# Shaping an antibody against peptidyl-tRNA hydrolase

The target is peptidyl-tRNA hydrolase from Parachela: MSAAQRGLYPTSDFVPKAECLRELTGMGFDQETCIQALFYTGNNNTDAAVSWVFDNQGMSPQVGGMLRAGNPAGDWGGIVADGECKMVIVVNSALKMSPGKIAAQSAHAAIGAYRMIWESDGSAGNEQKSWLRKWEMDGETTIVLSGDDAPHLESLEQRAKDRGLVVLIVSDAGRTEVASGAKTALCIFGEKDKVDSITRSLQVFR

The starting antibody Fv, numbered sequentially along each chain, is: VH: QVQLLESGAELARPGASVKLSCKASGYTFTSYDMQWVRQRPGQGLEWIGAINPKYGGTRYSQKFKGKATLTADTSSSTASMQLSSLASEDSAVYYCARLVDPKHYWGQGTSVTVSS VL: DIQMTQSPSSLSASLGGKVTITCKANQDIINELAWYQHKPGKGPRLLIYYASFLKSGISSRFSGSGSGRDYSFSISNLEPEDAATYYCLQLEDFPLTFGGGTKLEIK

Backbone model:
Amino acid sequence: MSAAQRGLYPTSDFVPKAECLRELTGMGFDQETCIQALFYTGNNNTDAAVSWVFDNQGMSPQVGGMLRAGNPAGDWGGIVADGECKMVIVVNSALKMSPGKIAAQSAHAAIGAYRMIWESDGSAGNEQKSWLRKWEMDGETTIVLSGDDAPHLESLEQRAKDRGLVVLIVSDAGRTEVASGAKTALCIFGEKDKVDSITRSLQVFR
Amino acid sequence: QVQLLESGAELARPGASVKLSCKASGYTFTSYDMQWVRQRPGQGLEWIGAINPKYGGTRYSQKFKGKATLTADTSSSTASMQLSSLASEDSAVYYCARLVDPKHYWGQGTSVTVSS
Amino acid sequence: DIQMTQSPSSLSASLGGKVTITCKANQDIINELAWYQHKPGKGPRLLIYYASFLKSGISSRFSGSGSGRDYSFSISNLEPEDAATYYCLQLEDFPLTFGGGTKLEIK
């Protein structure tokens, strides 16, 4: 994973201070949360780590299953991934698209990625479908972020591909004299930790 | 415009400490790690460490543990590096940098000279 | 730690020519590599990020390629202002590590 892009986070080599970790876990926080808190607050100060935990508590939506009660024939049965999954849509800010165009291009990116997963096969396709089922059960978390320009979107696409994530980049149909369309939006989908490692440094689209 | 503006040149005696500053502007200071890099005369670039300015978490190159201390002040958007127990080998140009694609930003460099 | 071996350490070439600089990592860095130009008295200048992507505003005379452990950087149609020291930087894992540098002279 890219250390510079993701930023500082705990690695397997990080050793939390035992007295701080014991104090935090004794308060009832799970060990993984405590390790992250100690890492992000300098592995030195239980009070700072507790403050960090409260600032980050309940950040992810928790939903019951996304199964529809009205579909008893159920083609929703299948392997569900264990970990959280996330969809990110990166918009090309250099194009200065109108809100309606952004909405349309984002929809194309999401639908295209969804279709790719549904049409995939083999063990990789089965894993991607398990991510999709988990994401659907958990409320279909989707974040829209800002990318600088087309080369930036292409670099994010390649970085996501290199890490086995689902990606789809959208081009505008050739409405200019140039045959190739501009890259308008990029969907990145998969396991939350991997998606975050690529997109955490991007700003929310405004 | 993203800018990293470093503090001015430092002249120090052996055994002293100096504190270098890096004021960031043109972006959300707390959203990106700040990296520190040095270059000794006639040598290549060396990574010193990084700080997460939102939470204060740090990572150091093994060579600089005990030598460098990184801090960040979110109210002034300023990252700082304290160099302690200065020796002649600490004479170098020190840079702060934000190394996140697709654009990397560097300060202009702060010269530190340690002389007896 | 990831170590970067950059070659050559110095290089002399003619105007209009082409040069190639290499960096080799001691483990896979999955394209997490940048190429910098550094001139005395200035901060390093980013040329290439993620192994092969040209930073906005940089001449297409600069290019990067490679994968895994082995990466290359080229400058074509050399100009006088290309005289500088060039560095690779691996960004895959801490500690971040630079190649040893290549001093390019234009004769």
């Amino acid at each position: 994973m890219s250390a510079a892009q993701r930023g500082l986070y705990p690695t397997s080599d990080f050793v939390p201070k035992a007295e701080c970790l014991r104090e935090l876990t004794g308060m009832g926080f799970d060990q993984e949360t405590c390790i992250q808190a100690l890492f992000y607050t300098g592995n030195n100060n239980t009070d700072a780590a507790v403050s960090w935990v409260f600032d980050n508590q309940g950040m992810s939506p928790q939903v019951g299953g996304m199964l529809r009660a009205g579909n008893p024939a159920g083609d929703w049965g299948g392997i569900v991934a264990d970990g959280e999954c996330k969809m990110v849509i990166v918009v090309n800010s250099a194009l200065k698209m109108s809100p309606g165009k952004i909405a349309a291009q984002s929809a194309h990116a999401a639908i295209g990625a969804y279709r790719m997963i549904w049409e995939s096969d083999g063990s990789a396709g089965n894993e991607q479908k398990s991510w999709l089922r988990k994401w659907e059960m958990d409320g279909e978390t989707t974040i829209v972020l800002s990318g600088d320009d087309a080369p930036h979107l292409e670099s994010l696409e390649q970085r996501a591909k290199d890490r086995g994530l689902v990606v789809l980049i959208v081009s505008d149909a050739g409405r200019t004299e140039v045959a190739s369309g501009a890259k308008t939006a990029l969907c990145i989908f998969g396991e939350k930790d991997k998606v975050d490692s690529i997109t955490r440094s991007l700003q929310v689209f405004r | 415009q993203v800018q990293l503006l470093e503090s001015g040149a430092e002249l120090a005696r052996p055994g002293a400490s100096v504190k270098l500053s890096c004021k960031a502007s043109g972006y959300t200071f707390t959203s990106y790690d700040m990296q520190w890099v040095r270059q000794r005369p006639g040598q290549g670039l060396e990574w010193i460490g990084a700080i997460n300015p939102k939470y204060g978490g740090t990572r150091y190159s093994q060579k600089f543990k005990g030598k460098a201390t990184l801090t960040a002040d979110t109210s002034s958007s300023t990252a700082s590096m304290q160099l302690s127990s200065l020796a002649s080998e600490d004479s170098a140009v020190y840079y702060c940098a934000r190394l996140v694609d697709p654009k990397h930003y560097w300060g202009q460099g702060t010269s530190v000279t340690v002389s007896s | 730690d990831i170590q970067m071996t950059q070659s050559p350490s110095s290089l002399s070439a003619s105007l209009g020519g082409k040069v190639t600089i290499t960096c080799k990592a001691n483990q896979d860095i999955i394209n997490e590599l940048a190429w910098y130009q550094h001139k005395p008295g200035k901060g390093p200048r980013l040329l290439i990020y993620y192994a092969s992507f040209l930073k906005s505003g940089i001449s297409s005379r600069f290019s990067g390629s490679g994968s895994g452990r082995d990466y290359s950087f080229s400058i074509s149609n050399l100009e006088p202002e290309d005289a500088a020291t060039y560095y690779c930087l691996q960004l895959e894992d801490f500690p971040l590590t630079f190649g040893g540098g290549t001093k390019l002279e234009i004769k």

All structures and binding outcomes here are computational estimates, and none has been measured.

## 1. VH K54V

Is VH K54V predicted to improve on the starting sequence? Yes, and it becomes the parent sequence. The lysine in CDR-H2 has no stable partner, whereas valine rests against target Y40 and T41, probably a better home for a compact, nonpolar side chain. Nearby, VH N52 picks up target L8, and VH Y55 trades target W52 for F39.

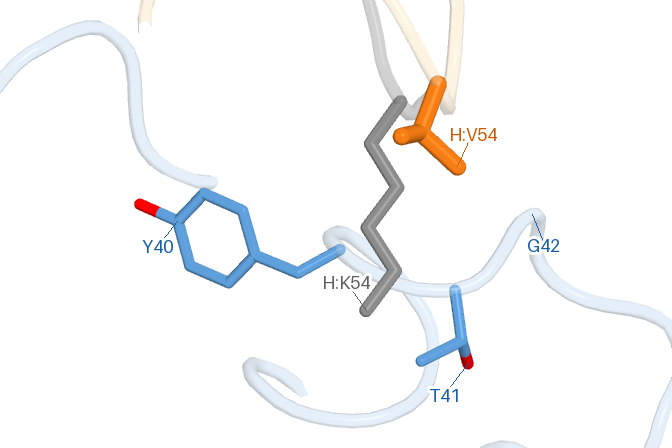
VH K54V by target Y40, T41 and G42, with the old binder overlaid on the new pose, the old side chain gray, the new orange and the target blue. Here and below, any dashes link polar atoms that lie close in one sampled model; only those that persist from model to model count as bonds in the text.

## 2. VH T58V and VL Y50H/F53H

Should this variant bind more tightly or more loosely than the parent sequence? Far more loosely, the prediction says, and no reliable pose emerges. VH T58 only grazes target L8, but CDR-L2 has much to lose. VL Y50 lies against target Q158 and R159 and hydrogen-bonds to D162 and R163, while VL F53 covers target E154, S155 and Q158. Smaller, more polar histidines may cover this helix poorly.

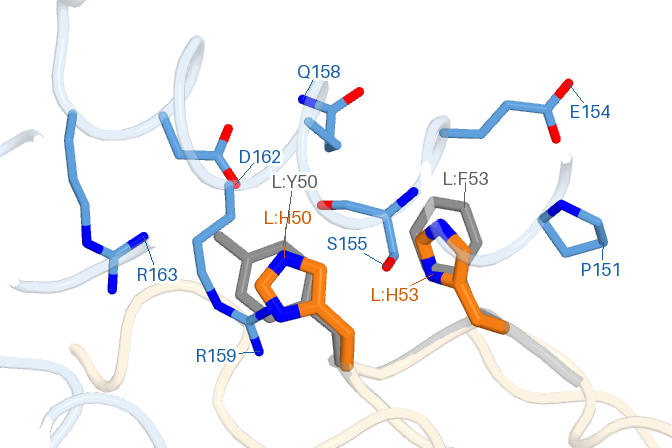
VL Y50H/F53H overlaid on the earlier pose, beside target E154, Q158, R159 and D162.

## 3. VH V54K/D101E/P102T

Does VH V54K/D101E/P102T do anything to predicted binding? Yes, it weakens it greatly. In CDR-H3, E101 keeps the salt bridge to target R159 and adds a hydrogen bond to H152. VH T102 hydrogen-bonds to target D148, where proline packed. These contacts look reasonable, but lysine gives up valine's packing on target Y40 and T41, and losing proline may loosen the loop. The swaps' effects cannot be separated.

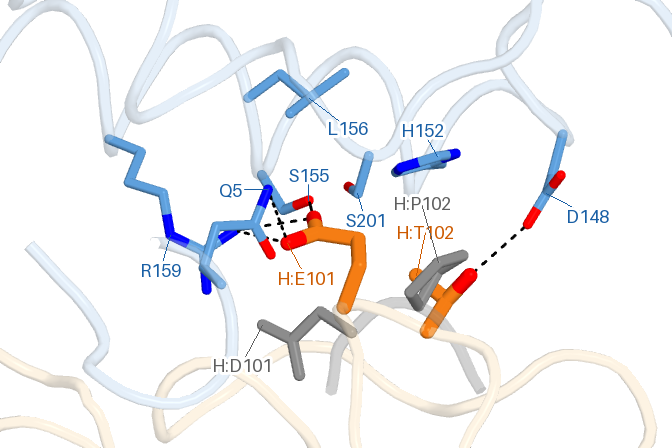
VH D101E/P102T near target Q5, D148, H152 and R159.

## 4. VL N31S

Does VL N31S make the modelled binder less effective? No, it is about equally effective, and the parent sequence stays. Asparagine in CDR-L1 hydrogen-bonds to target D162, which the shorter serine hardly reaches. That bond apparently adds little, perhaps because water can replace it.

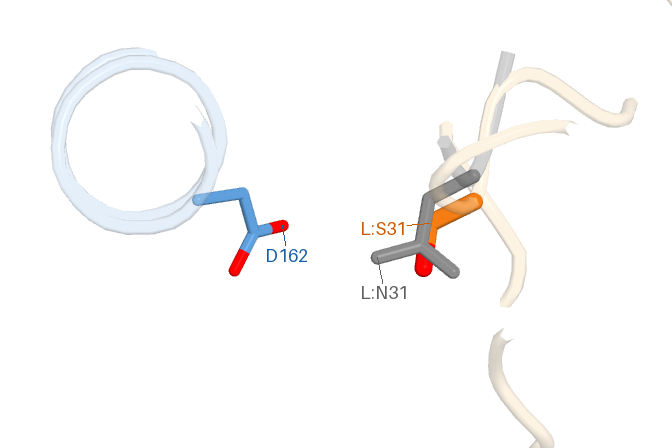
VL N31S beside target D162.

## 5. VH Y55F and VL Y50W/F53V

Is this variant a predicted improvement on the parent sequence? No, it is a large step backward, with no trustworthy pose. VH Y55, which rests on target F14 and F39, loses only a hydroxyl. At VL 50, tryptophan is bulkier and lacks the hydroxyl suited to target D162 and R163, while valine at VL 53 offers the helix less surface. CDR-L2 is again a plausible culprit.

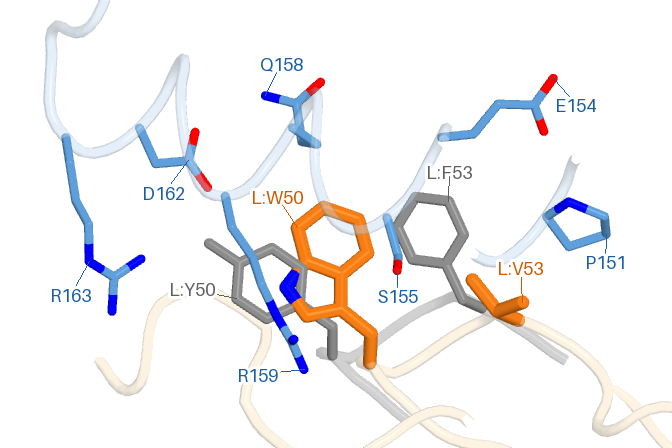
VL Y50W/F53V by target S155, Q158, R159 and R163.

## 6. VH V54H and VL Y50A/F53Y

Is the expected binding tighter or looser with these swaps? Much looser, and again the pose is uncertain. Histidine puts a polar ring where VH V54 meets target Y40 and T41, VL F53 gains a hydroxyl, and alanine removes the whole VL Y50 ring. Every variant replacing that tyrosine so far fares badly, which suggests it matters, although VL F53 always changes with it.

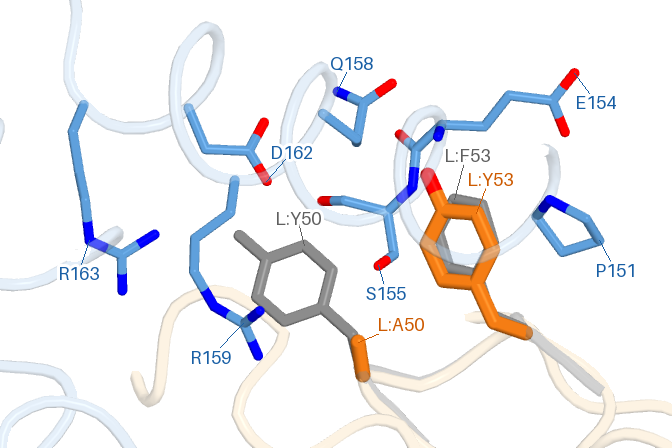
VL Y50A/F53Y laid over the earlier pose, near target E154, Q158, R159 and D162.

## 7. VH S31N and VL E32D/S52K

Do these swaps change predicted binding at all? Yes, they strengthen it, giving a new parent sequence. VH N31 only brushes target Q203, as serine did, and VL K52 comes just within reach of target Q158. The shorter VL D32 keeps the hydrogen bond to target S2 and the salt bridge to R159, but in this pose loses R163.

Meanwhile, VL I30 settles on target D162, and VL Y49 hydrogen-bonds to the backbone of target H152. The light chain may sit better, but no single swap can claim the gain.

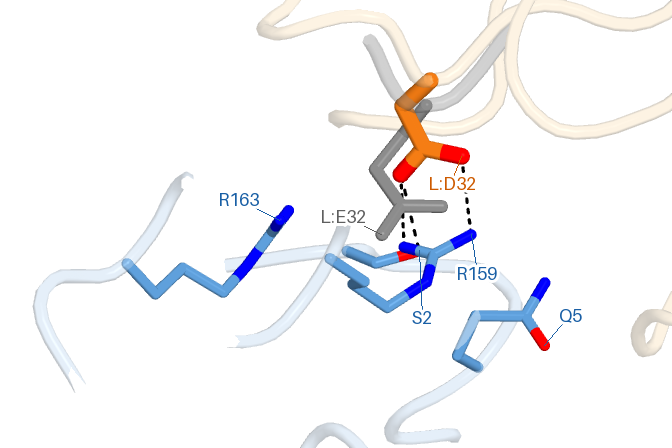
VL E32D among target S2, Q5, R159 and R163.

## 8. VH N31A/Y55F and VL E92D

Is the binder predicted to be less effective with these swaps? No, it is about level, so the parent sequence remains. VH A31 drops a marginal contact. VH F55 forfeits the hydrogen bonds that tyrosine now makes to target T11 and D13, yet still packs on P10 and F39. VL D92 loses target M1 and the R163 salt bridge but holds the backbone of S2 and A3. Ring packing and backbone pairing may be enough here.

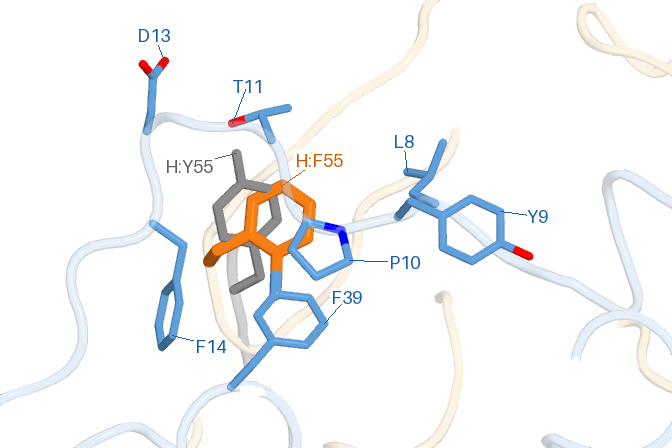
VH Y55F near target Y9, P10, T11, D13 and F39.

## 9. VH G57T and VL I30L/N31S

Does the prediction favor this variant over the parent sequence? Yes, and all its swaps carry forward. Threonine gives VH 57 a side chain to press against target L8, which glycine scarcely reached. VL L30 packs on target R163, whereas isoleucine lay on D162.

CDR-H1 also engages further: VH T30 meets target N44, and VH N31 packs on target T41 and hydrogen-bonds to the G42 backbone. Since VL N31S was neutral alone, the other swaps are likelier sources of the gain.

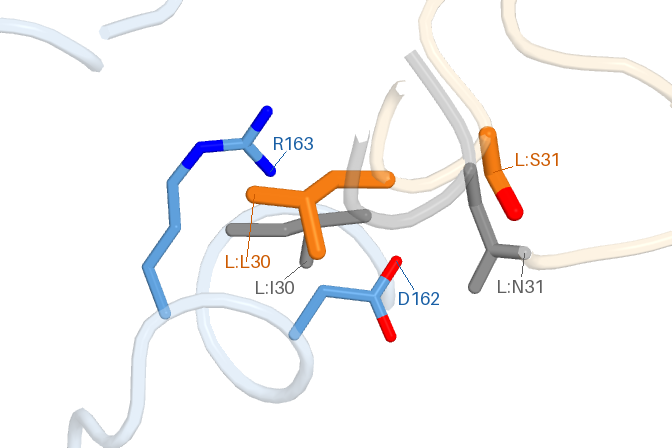
VL I30L/N31S beside target D162 and R163.

## 10. VH V100Y

Is VH V100Y modelled as a tighter or a looser binder? Looser, so it is set aside. Valine in CDR-H3 only skims target A4, Q5 and S201. Tyrosine packs on Q5 and S201 and hydrogen-bonds to the A4 backbone, but VL D32 loses the salt bridge it has regained with target R163, and VL E92 loses a bond to target S2. The large ring probably disturbs the neighboring fit.

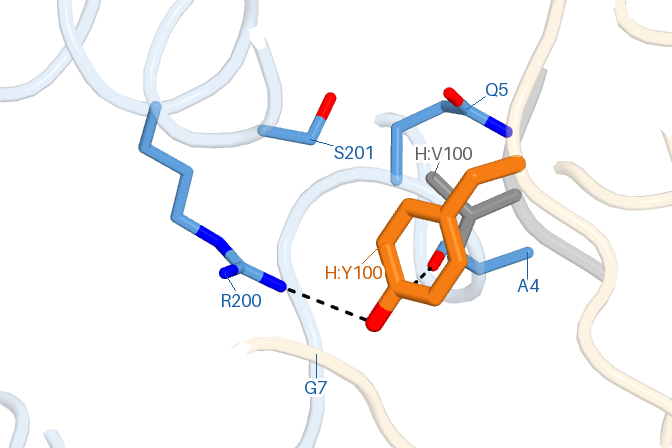
VH V100Y among target A4, Q5 and S201.

## 11. VH N31D/T57I and VL D32E

Do these swaps affect the computed binding? Yes, they weaken it sharply. VH I57 extends its packing to target Y9 and P10, and VL E32 adds target S2 while retaining the arginine salt bridges. However, VH D31 bonds only to target Q203, abandoning asparagine's contacts with Y9, T41, G42 and R200. VH T30 and Y32 also release target Y9. Aspartate lacks asparagine's side-chain hydrogen-bond donor, which may help unseat CDR-H1.

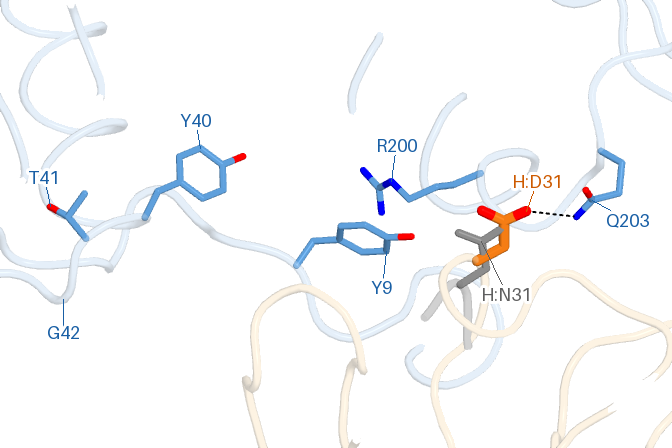
VH N31D near target Y9, T41, G42, R200 and Q203.

## 12. VH N31S and VL L30G/D32E

Does this combination leave the binder less effective in the prediction? Yes, far less. VH S31 hardly reaches target Y9, and its neighbors again lose their bonds to that residue. Glycine at VL 30 removes the packing on target R163. VL E32 behaves as in the previous variant, so it remains a suspect too. VH 31 tolerated alanine earlier, but that was before the loop engaged this surface.

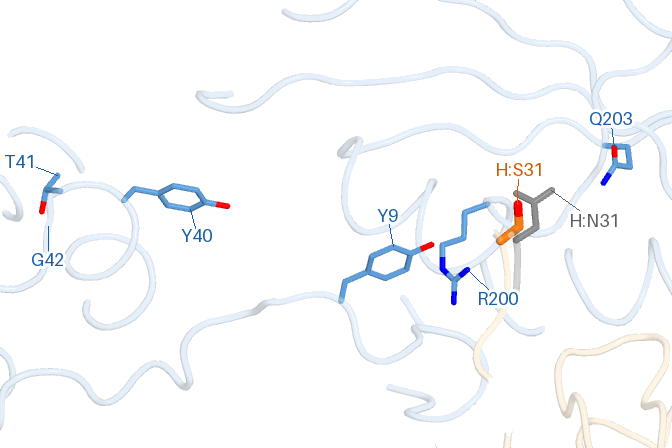
VH N31S near target Y9, T41 and G42.

## 13. VH D33F

Is VH D33F an expected improvement on the parent sequence? No, it is a major setback. Aspartate fits against target G7 and L8 and hydrogen-bonds to the L8 backbone. Phenylalanine cannot make that bond and finds no lasting contact, while VH T30 and N31 lose their bonds to target Y9. This lone swap suggests that the small polar residue anchors CDR-H1.

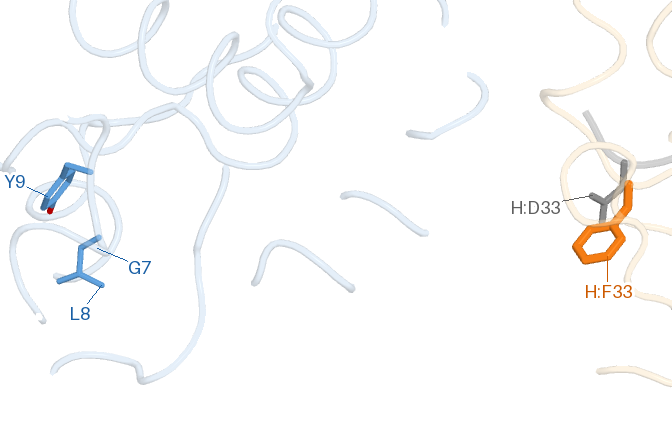
VH D33F beside target G7, L8 and Y9.

## 14. VH N31D/V54K and VL F53Y

Does this variant come out tighter or looser than the parent sequence? It is predicted to be far looser, and is not kept. VL Y53 preserves the ring's packing and adds a hydrogen bond to the backbone of target E154. But VH K54 loses valine's contact, now with target G42, and VH D31 only grazes target Q203 as CDR-H1 again releases target Y9. The heavy-chain swaps are the likelier cause.

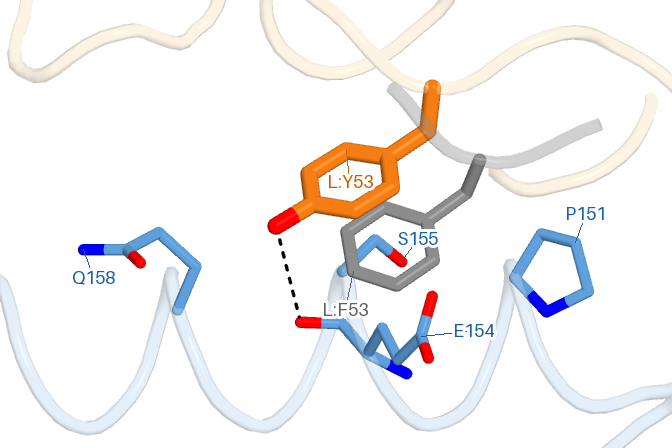
VL F53Y against target P151, E154, S155 and Q158.

## What the target asks of a binder

The best design is variant 9, carrying VH S31N/K54V/G57T and VL I30L/N31S/E32D/S52K. It is predicted to bind far better than the start, with a confidently modelled interface.

Its sequence is: VH: QVQLLESGAELARPGASVKLSCKASGYTFTNYDMQWVRQRPGQGLEWIGAINPVYGTTRYSQKFKGKATLTADTSSSTASMQLSSLASEDSAVYYCARLVDPKHYWGQGTSVTVSS VL: DIQMTQSPSSLSASLGGKVTITCKANQDILSDLAWYQHKPGKGPRLLIYYAKFLKSGISSRFSGSGSGRDYSFSISNLEPEDAATYYCLQLEDFPLTFGGGTKLEIK

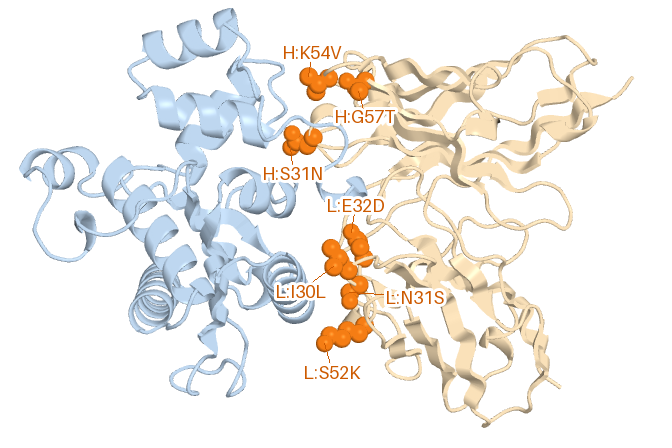
The final complex, with the target pale blue, the binder pale orange and changed side chains as orange spheres.

Around target G7 to Y9 and T41 to N44, the predictions favor a closely seated CDR-H1, with a neutral amide at VH 31 and a small hydrogen-bonding aspartate at VH 33. In CDR-H2, they favor compact valine at VH 54 and threonine at VH 57, with an aromatic ring at VH 55.

Along the target helix from P151 to R163, the favored design keeps VL Y50 and F53, packs VL L30 on R163, and meets the arginines with acids at VL 32, VL 92 and VH 101. VH P102 and K103 engage target D148, while VL L91, E92 and F94 hold the target's N-terminus.

The predictions argue most directly against bulky rings at VH 33 and VH 100 and lysine at VH 54. On evidence from combined swaps, they also discourage replacing VL Y50, or VH N31 once its loop is seated. A new contact appears to be worth having only if the surrounding ones survive it.